Reading substitutions in a nanobody against an ASCH domain protein

The target is an ASCH domain-containing protein from Verrucomicrobia bacterium SCN 57-15: MILSFGLAKAPALAKTKTVTRRDWSDKYASQFRPGTIHSAWTAAPYARGKFIGKIEIISIQREALVNLSKSREYAREELRKEGGLWTLPEFLKLFEELRFGHPFRVEFKWL

The binder, a nanobody numbered sequentially along its chain, starts as: QVQLVESGGGLVQAGGSLRLSCAASGSVRFLDAVGWYRQAPGKERELVAAINLYDGDTYYADSVKGRFTISRDNAKNTVYLQMNSLKPEDTAVYYCAADDSMRGKKYWGQGTQVTVSS

Modelled complex:
């Protein structure tokens, strides 16, 4: 599959981003099982996206976005893995329409 | 959910101009690209222009370069296609589509007819 990283483009290009949070359906998420390999792009190819590299899924599970507010140490580490672009308040505001949902937390490694 | 509504189609003489609008509503925060497609009778739907909503980069098919311009108004959540120097070959139903990589979905509008008479 293709994953686009337009929102966190710089840390994706630097390959320092290793976690992304996605509001996928269970059916769509089923394509991203641990051990599966996918292509990372800055955007869809038709929208002038650039290929970044291949990724392997390490883990995928639903996690309430509000869990980031429950431990300062967890939030700090997760924000670093998300690419280090945002403070916790900025991240929560950016994703505020997801704050009561259980988005998929997708952890991956660059190949 | 995202809804897309096209408007601005119609009948125009060759050499004329039209501006199409694609208004997006609903959960639009994470849309990452919008494309304009067209489909003439008996032909496959083809991409004519696209815009990256994060950096504003644009794509144009060779058949429309220099004549069509894609743009956006973020305050109105609307993407435009300015079509100048229209030709009879531009006659088609024009569709907008939006990609939402956050949700893993692509959304389509209903289409708007553009007819260019010679």

Every structure and effect here is a computed prediction, and none has been confirmed by experiment.

Is Arg103→Asn, in the binder's CDR3, predicted to give a stronger binder, a weaker binder or no change? A much weaker binder. Arg103 lies against the target's Asp23 and forms salt bridges with it and Glu97. Asparagine is shorter and uncharged, and with it the complex has no reliable predicted arrangement, which suggests that this charge pairing anchors the interface. The starting design remains the running best.

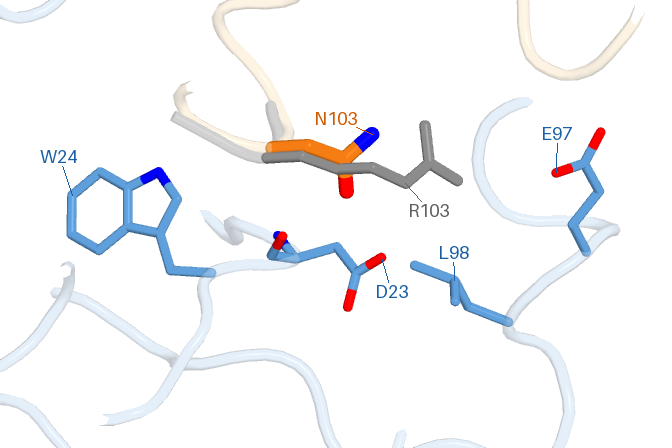
Arg103→Asn near the target's Asp23 and Glu97, with the old side chain gray, the new one orange and target residues blue. Only one of the repeated predictions is pictured each time, with dashes for its possible hydrogen bonds; the text follows the consensus of the predictions, so the two can differ.

Would Tyr54→Phe, in CDR2, count as an affinity-maturing change? No, predicted affinity stays about flat. Both rings rest on the target's Gly6 and Leu7, so the tyrosine hydroxyl seems to add little. Tyr54 stays.

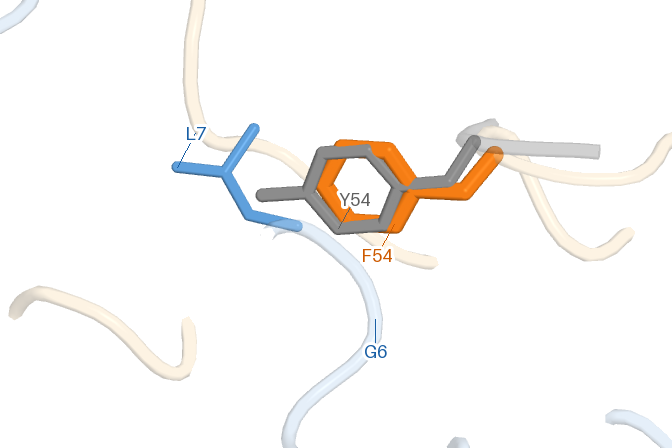
Tyr54→Phe beside the target's Gly6 and Leu7.

Will Lys106→Arg, in CDR3, let the binder engage the target more strongly? No, about as strongly, the prediction says. Lysine only grazes the target's Tyr46, whereas arginine lies against it and makes a hydrogen bond. The added contact brings no clear benefit, and the substitution is not adopted.

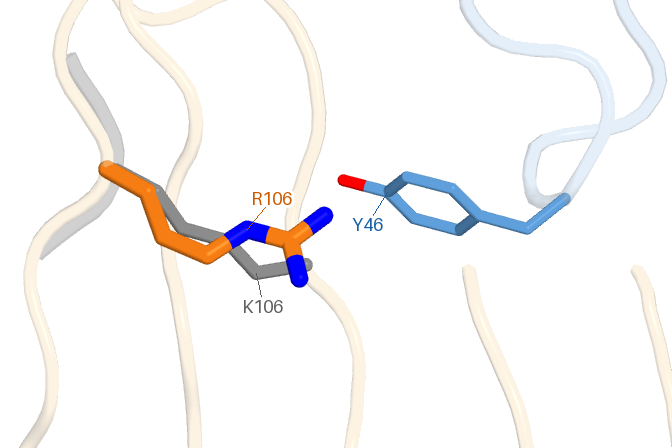
Lys106→Arg beside the target's Tyr46.

Suppose we drop Asp32→Glu, in CDR1, from the panel: would we miss a better binder? Yes, it is predicted to bind better. Aspartate hardly reaches the target's Ser4, while glutamate hydrogen-bonds to Ser4 and to the backbone of Ala44. The extra methylene probably brings the same charge within reach of these partners, outweighing a lost backbone hydrogen bond between the binder's Ser101 and the target's Trp24. Glu32 joins the running best.

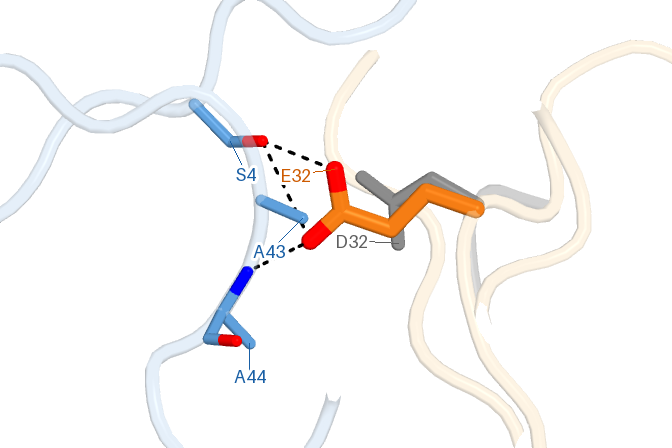
Asp32→Glu among the target's Ser4, Ala43 and Ala44.

Does Lys106→Met affect how the binder binds? It seems to: predicted binding weakens. Methionine sits closer against the target's Tyr46 than lysine does, but the binder's Asp99 stops packing on that ring. Since arginine was tolerated, the positive charge may matter here, perhaps by supporting Asp99. Lys106 stays.

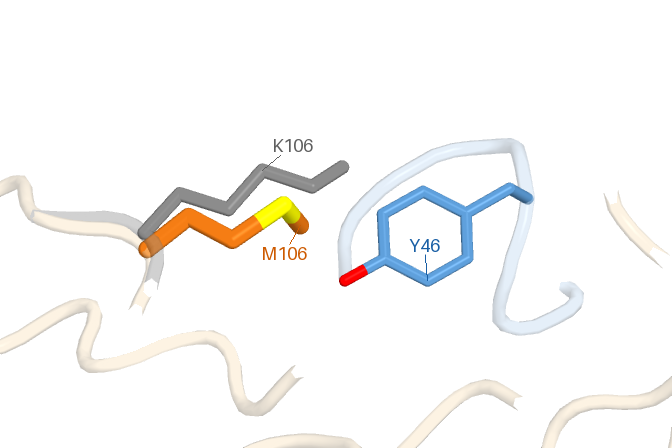
Lys106→Met beside the target's Tyr46.

Where does Gly35→Glu, in CDR1, belong: stronger, weaker or unchanged? Weaker, by prediction. Glutamate presses on the target's Tyr46, which glycine only skims, and the binder's Lys106 gains a hydrogen bond to that tyrosine. However, the binder's Ala33 loses its packing with Tyr46, as does Met102 with the target's Asp23. A side chain here may crowd a ring that already fits, so Gly35 stays.

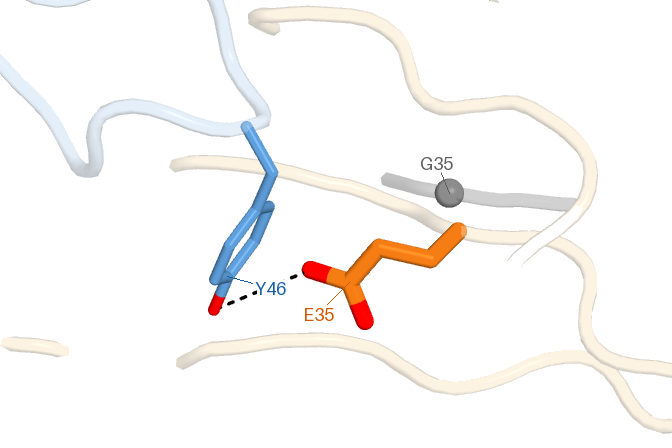
Gly35→Glu beside the target's Tyr46.

Would Tyr54→His mature the binder's affinity? No, it erodes predicted affinity. Histidine meets the same target residues, Gly6 and Leu7, so the contacts alone do not explain the drop. Given that phenylalanine was tolerated, this nonpolar patch may prefer a larger, more hydrophobic ring. Tyr54 is kept.

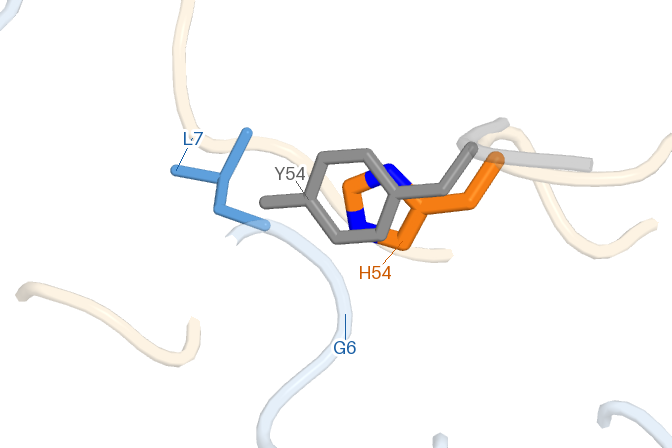
Tyr54→His beside the target's Gly6 and Leu7.

Will Asn52→Arg, in CDR2, make the binder grip more strongly? No, less strongly in the model. Asparagine lightly brushes the target's Ala43 and Ala47. Arginine packs on Ala43 and hydrogen-bonds to the backbone of Ala47 and Arg48, but brings its positive charge near the target's Lys9.

The neighboring binder residues rearrange too. Asp55 loses its salt bridge to Lys9, Tyr54 leaves the target's Leu7 for Lys9 and the Thr42 backbone, and Asp57 trades packing on Arg48 for a salt bridge. Repulsion and displacement plausibly outweigh the new bonds, and Asn52 stays.

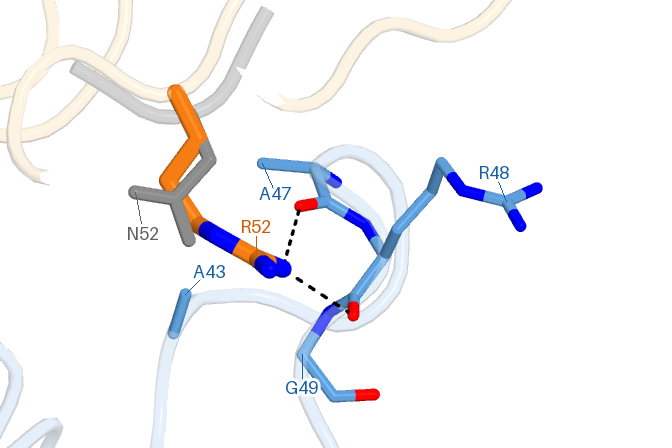
Asn52→Arg among the target's Ala43, Ala47 and Arg48.

If we leave out Phe30→Leu, in CDR1, do we pass up a better binder? No, predicted binding declines. Leucine touches the same hydrophobic cluster on the target: Leu7, Leu94 and Phe95. But the binder's Arg29 loses its salt bridge to the target's Glu96 and its hydrogen bond to the Lys93 backbone, and Ala33 slips off the target's Tyr46. The larger ring may hold CDR1 in place for its neighbors. Phe30 stays.

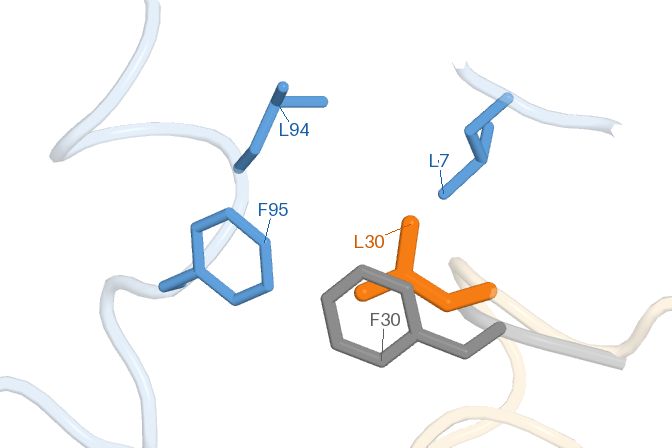
Phe30→Leu against the target's Leu7, Leu94 and Phe95.

Does Asn52→Met make a difference to binding? It appears to: modelled binding weakens. Methionine packs on the target's Ala43, while the binder's Glu32 exchanges its hydrogen bond to the Ala44 backbone for contact with Gly6. The binder's Ala33 and framework Leu47 both leave the target's Tyr46, with Leu47 turning to Arg48. Even without a charge, a long side chain seems to disturb this site. Asn52 is retained.

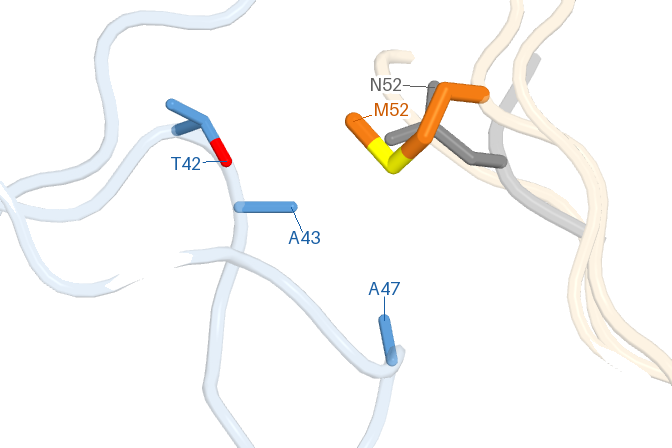
Asn52→Met near the target's Thr42, Ala43 and Ala47.

Which bin suits Asn52→Ser: stronger, weaker or no change? Weaker, as computed. Serine keeps only a faint touch with the target's Ala47, and the binder's Met102 no longer packs on the target's Asp23. These small shifts explain little. With longer and shorter replacements both faring worse, asparagine may have the size and polarity to shape CDR2, and it stays.

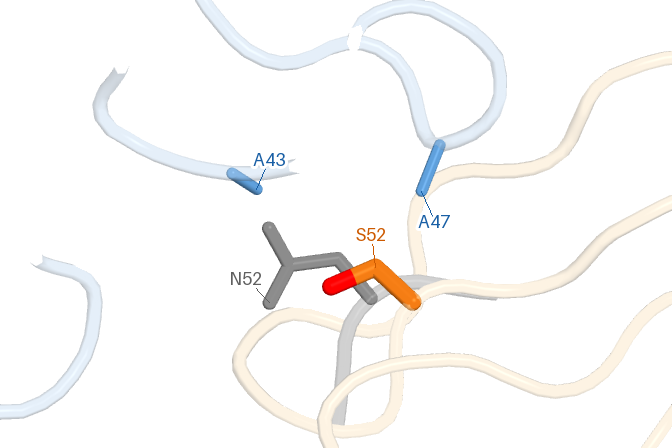
Asn52→Ser near the target's Ala43 and Ala47.

With Glu32 now in place, would Tyr54→Phe mature affinity? No, predicted affinity again holds about level. Phenylalanine covers the target's Gly6 and Leu7 as tyrosine does, reinforcing the idea that the ring matters more than the hydroxyl. The running best keeps Tyr54.

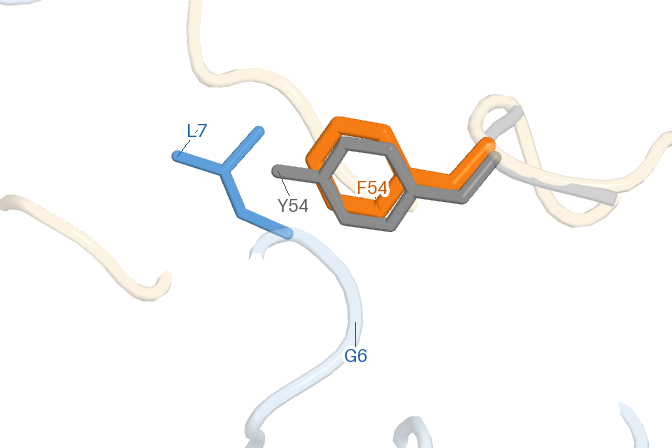
Tyr54→Phe next to the target's Gly6 and Leu7.

Will Gly104→Phe, in CDR3, tighten the binder's hold? No, it is expected to hold about as strongly. Glycine just skirts the target's Trp24 and Tyr28. Phenylalanine settles against Tyr28, while the binder's Met102 loses its packing with the target's Asp23. There seems to be room for a ring but no net reward, so Gly104 stays.

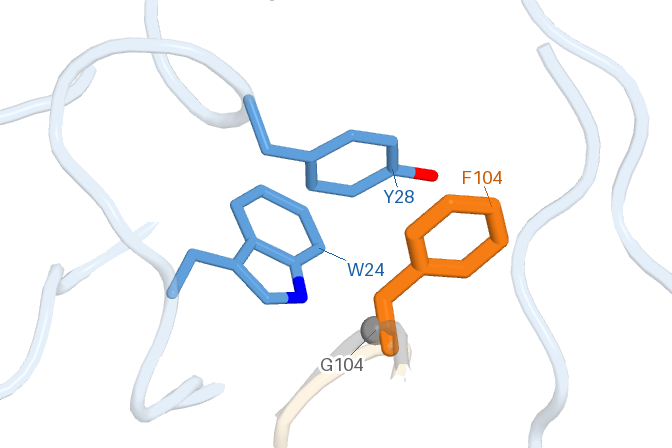
Gly104→Phe near the target's Trp24 and Tyr28.

Would dropping Tyr59→His, in CDR2, cost us a better binder? No, it is predicted to bind about the same. Histidine lies against the target's Arg48 just as tyrosine does. The binder's Met102 again loses its packing with the target's Asp23, evidently at little cost. Tyr59 stays for this step.

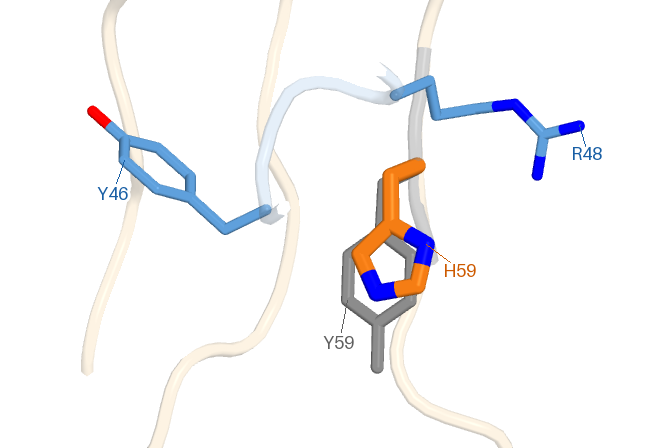
Tyr59→His near the target's Tyr46 and Arg48.

Does Asp55→Glu, in CDR2, affect binding? It doesn't appear to in the prediction. Both acids form a salt bridge with the target's Lys9, and glutamate also packs against it. Extra length probably offers little when the shorter acid already reaches its partner. Asp55 stays.

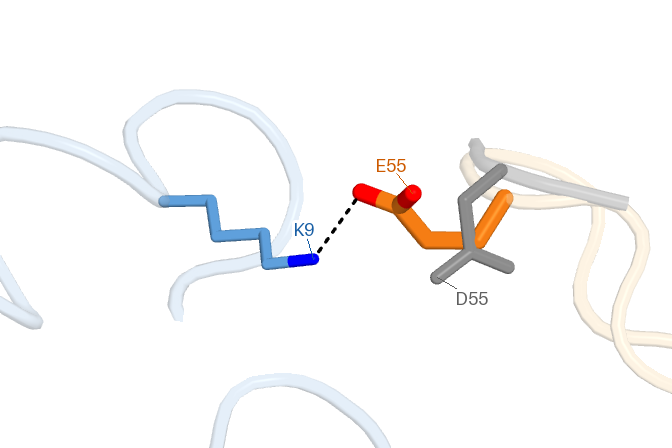
Asp55→Glu beside the target's Lys9.

Should Tyr59→Arg be sorted as stronger, weaker or unchanged? Stronger, according to the prediction. Arginine keeps the contact with the target's Arg48 and extends it to Tyr46. Although the charges are alike, arginines can stack against each other, and the long, flexible side chain may help by reaching a partner that neither ring packed against. Arg59 joins Glu32 in the running best.

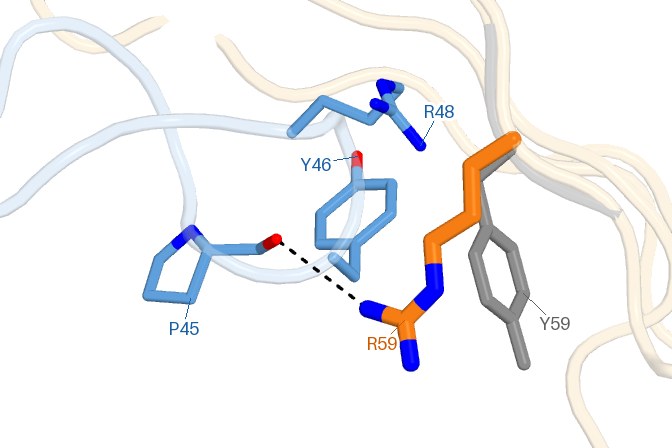
Tyr59→Arg among the target's Pro45, Tyr46 and Arg48.

Would Gly35→Met be an affinity-maturing change? No, computed affinity falls. Methionine packs on the target's Tyr46 and the binder's Glu32 gains contact with the target's Ala43, but the binder's Ala33 again loses Tyr46. An acidic and a hydrophobic side chain share this effect, which points to bulk as the problem. Gly35 stays.

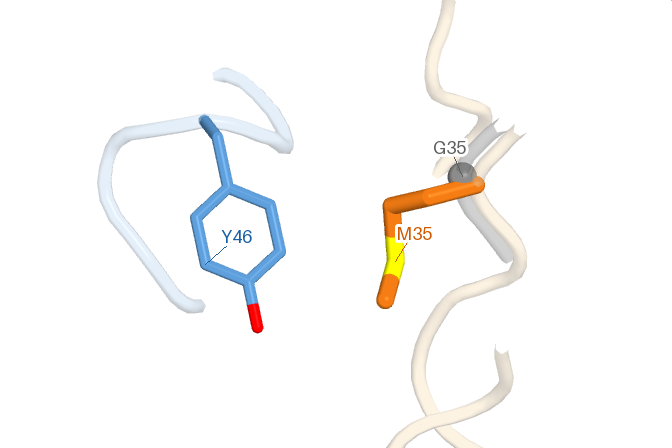
Gly35→Met beside the target's Tyr46.

With Glu32 and Arg59 present, will Lys106→Arg let the binder engage more strongly? Yes, more strongly in the prediction. Arginine, like lysine, only grazes the target's Tyr46 here, so its own contacts do not explain the gain. The differences lie in CDR2: the binder's Asn52 packs on the target's Ala47 and Tyr54 on Ala43, while Asp55 gives up its salt bridge to Lys9. The binder may be seated slightly differently. Arg106 enters the running best, although the same substitution made little difference to the starting design.

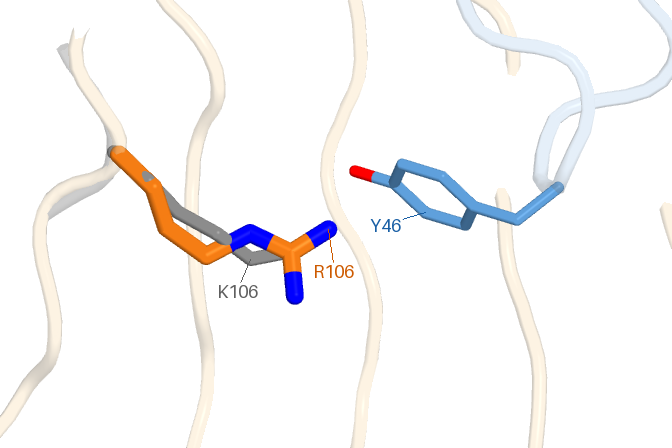
Lys106→Arg near the target's Tyr46.

The best design overall carries Asp32→Glu, Tyr59→Arg and Lys106→Arg. It is predicted to bind far better than the start, with a confidently modelled interface.

Its sequence is: QVQLVESGGGLVQAGGSLRLSCAASGSVRFLEAVGWYRQAPGKERELVAAINLYDGDTRYADSVKGRFTISRDNAKNTVYLQMNSLKPEDTAVYYCAADDSMRGKRYWGQGTQVTVSS

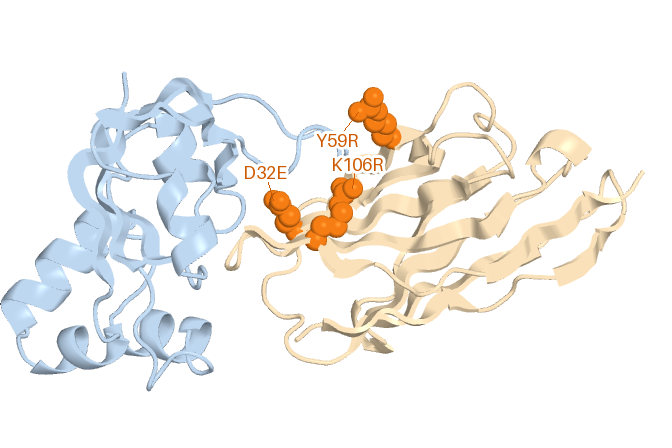
The whole final complex, with the target pale blue, the binder pale orange and the side chains that differ from the start as orange spheres.

What does this target want from a binder? The predictions favor a long, positive side chain at binder position 103, where arginine pairs with the target's Asp23 and Glu97. Next to it, the binder's Ser101 and Met102 make backbone hydrogen bonds to the target's Arg22 and Asp23. They also favor large, hydrophobic aromatic rings: phenylalanine at binder position 30 for the target's Leu7, Leu94 and Phe95, and tyrosine or phenylalanine at 54 for Gly6 and Leu7. The binder's Arg29 adds a salt bridge to the target's Glu96, though that position was not varied.

The target's Tyr46 is a hub, surrounded by the binder's Ala33, Leu47, Ala50 and Asp99. Around it, the predictions favor glycine at binder position 35, a positive residue at 106 (arginine in the best design), and arginine at 59, which ends up hydrogen-bonded to the Tyr46 backbone and packed on the target's Arg48. At binder position 32 they favor glutamate, long enough to reach the target's Ser4 and Ala44, and at 52 asparagine over every replacement tried.

They count against asparagine at 103, smaller side chains such as leucine at 30 or histidine at 54, bulk at 35 and methionine at 106. Added contact at 55 or 104 brings no clear predicted gain. A new contact seems most useful when it leaves the packing around the target's Tyr46 undisturbed.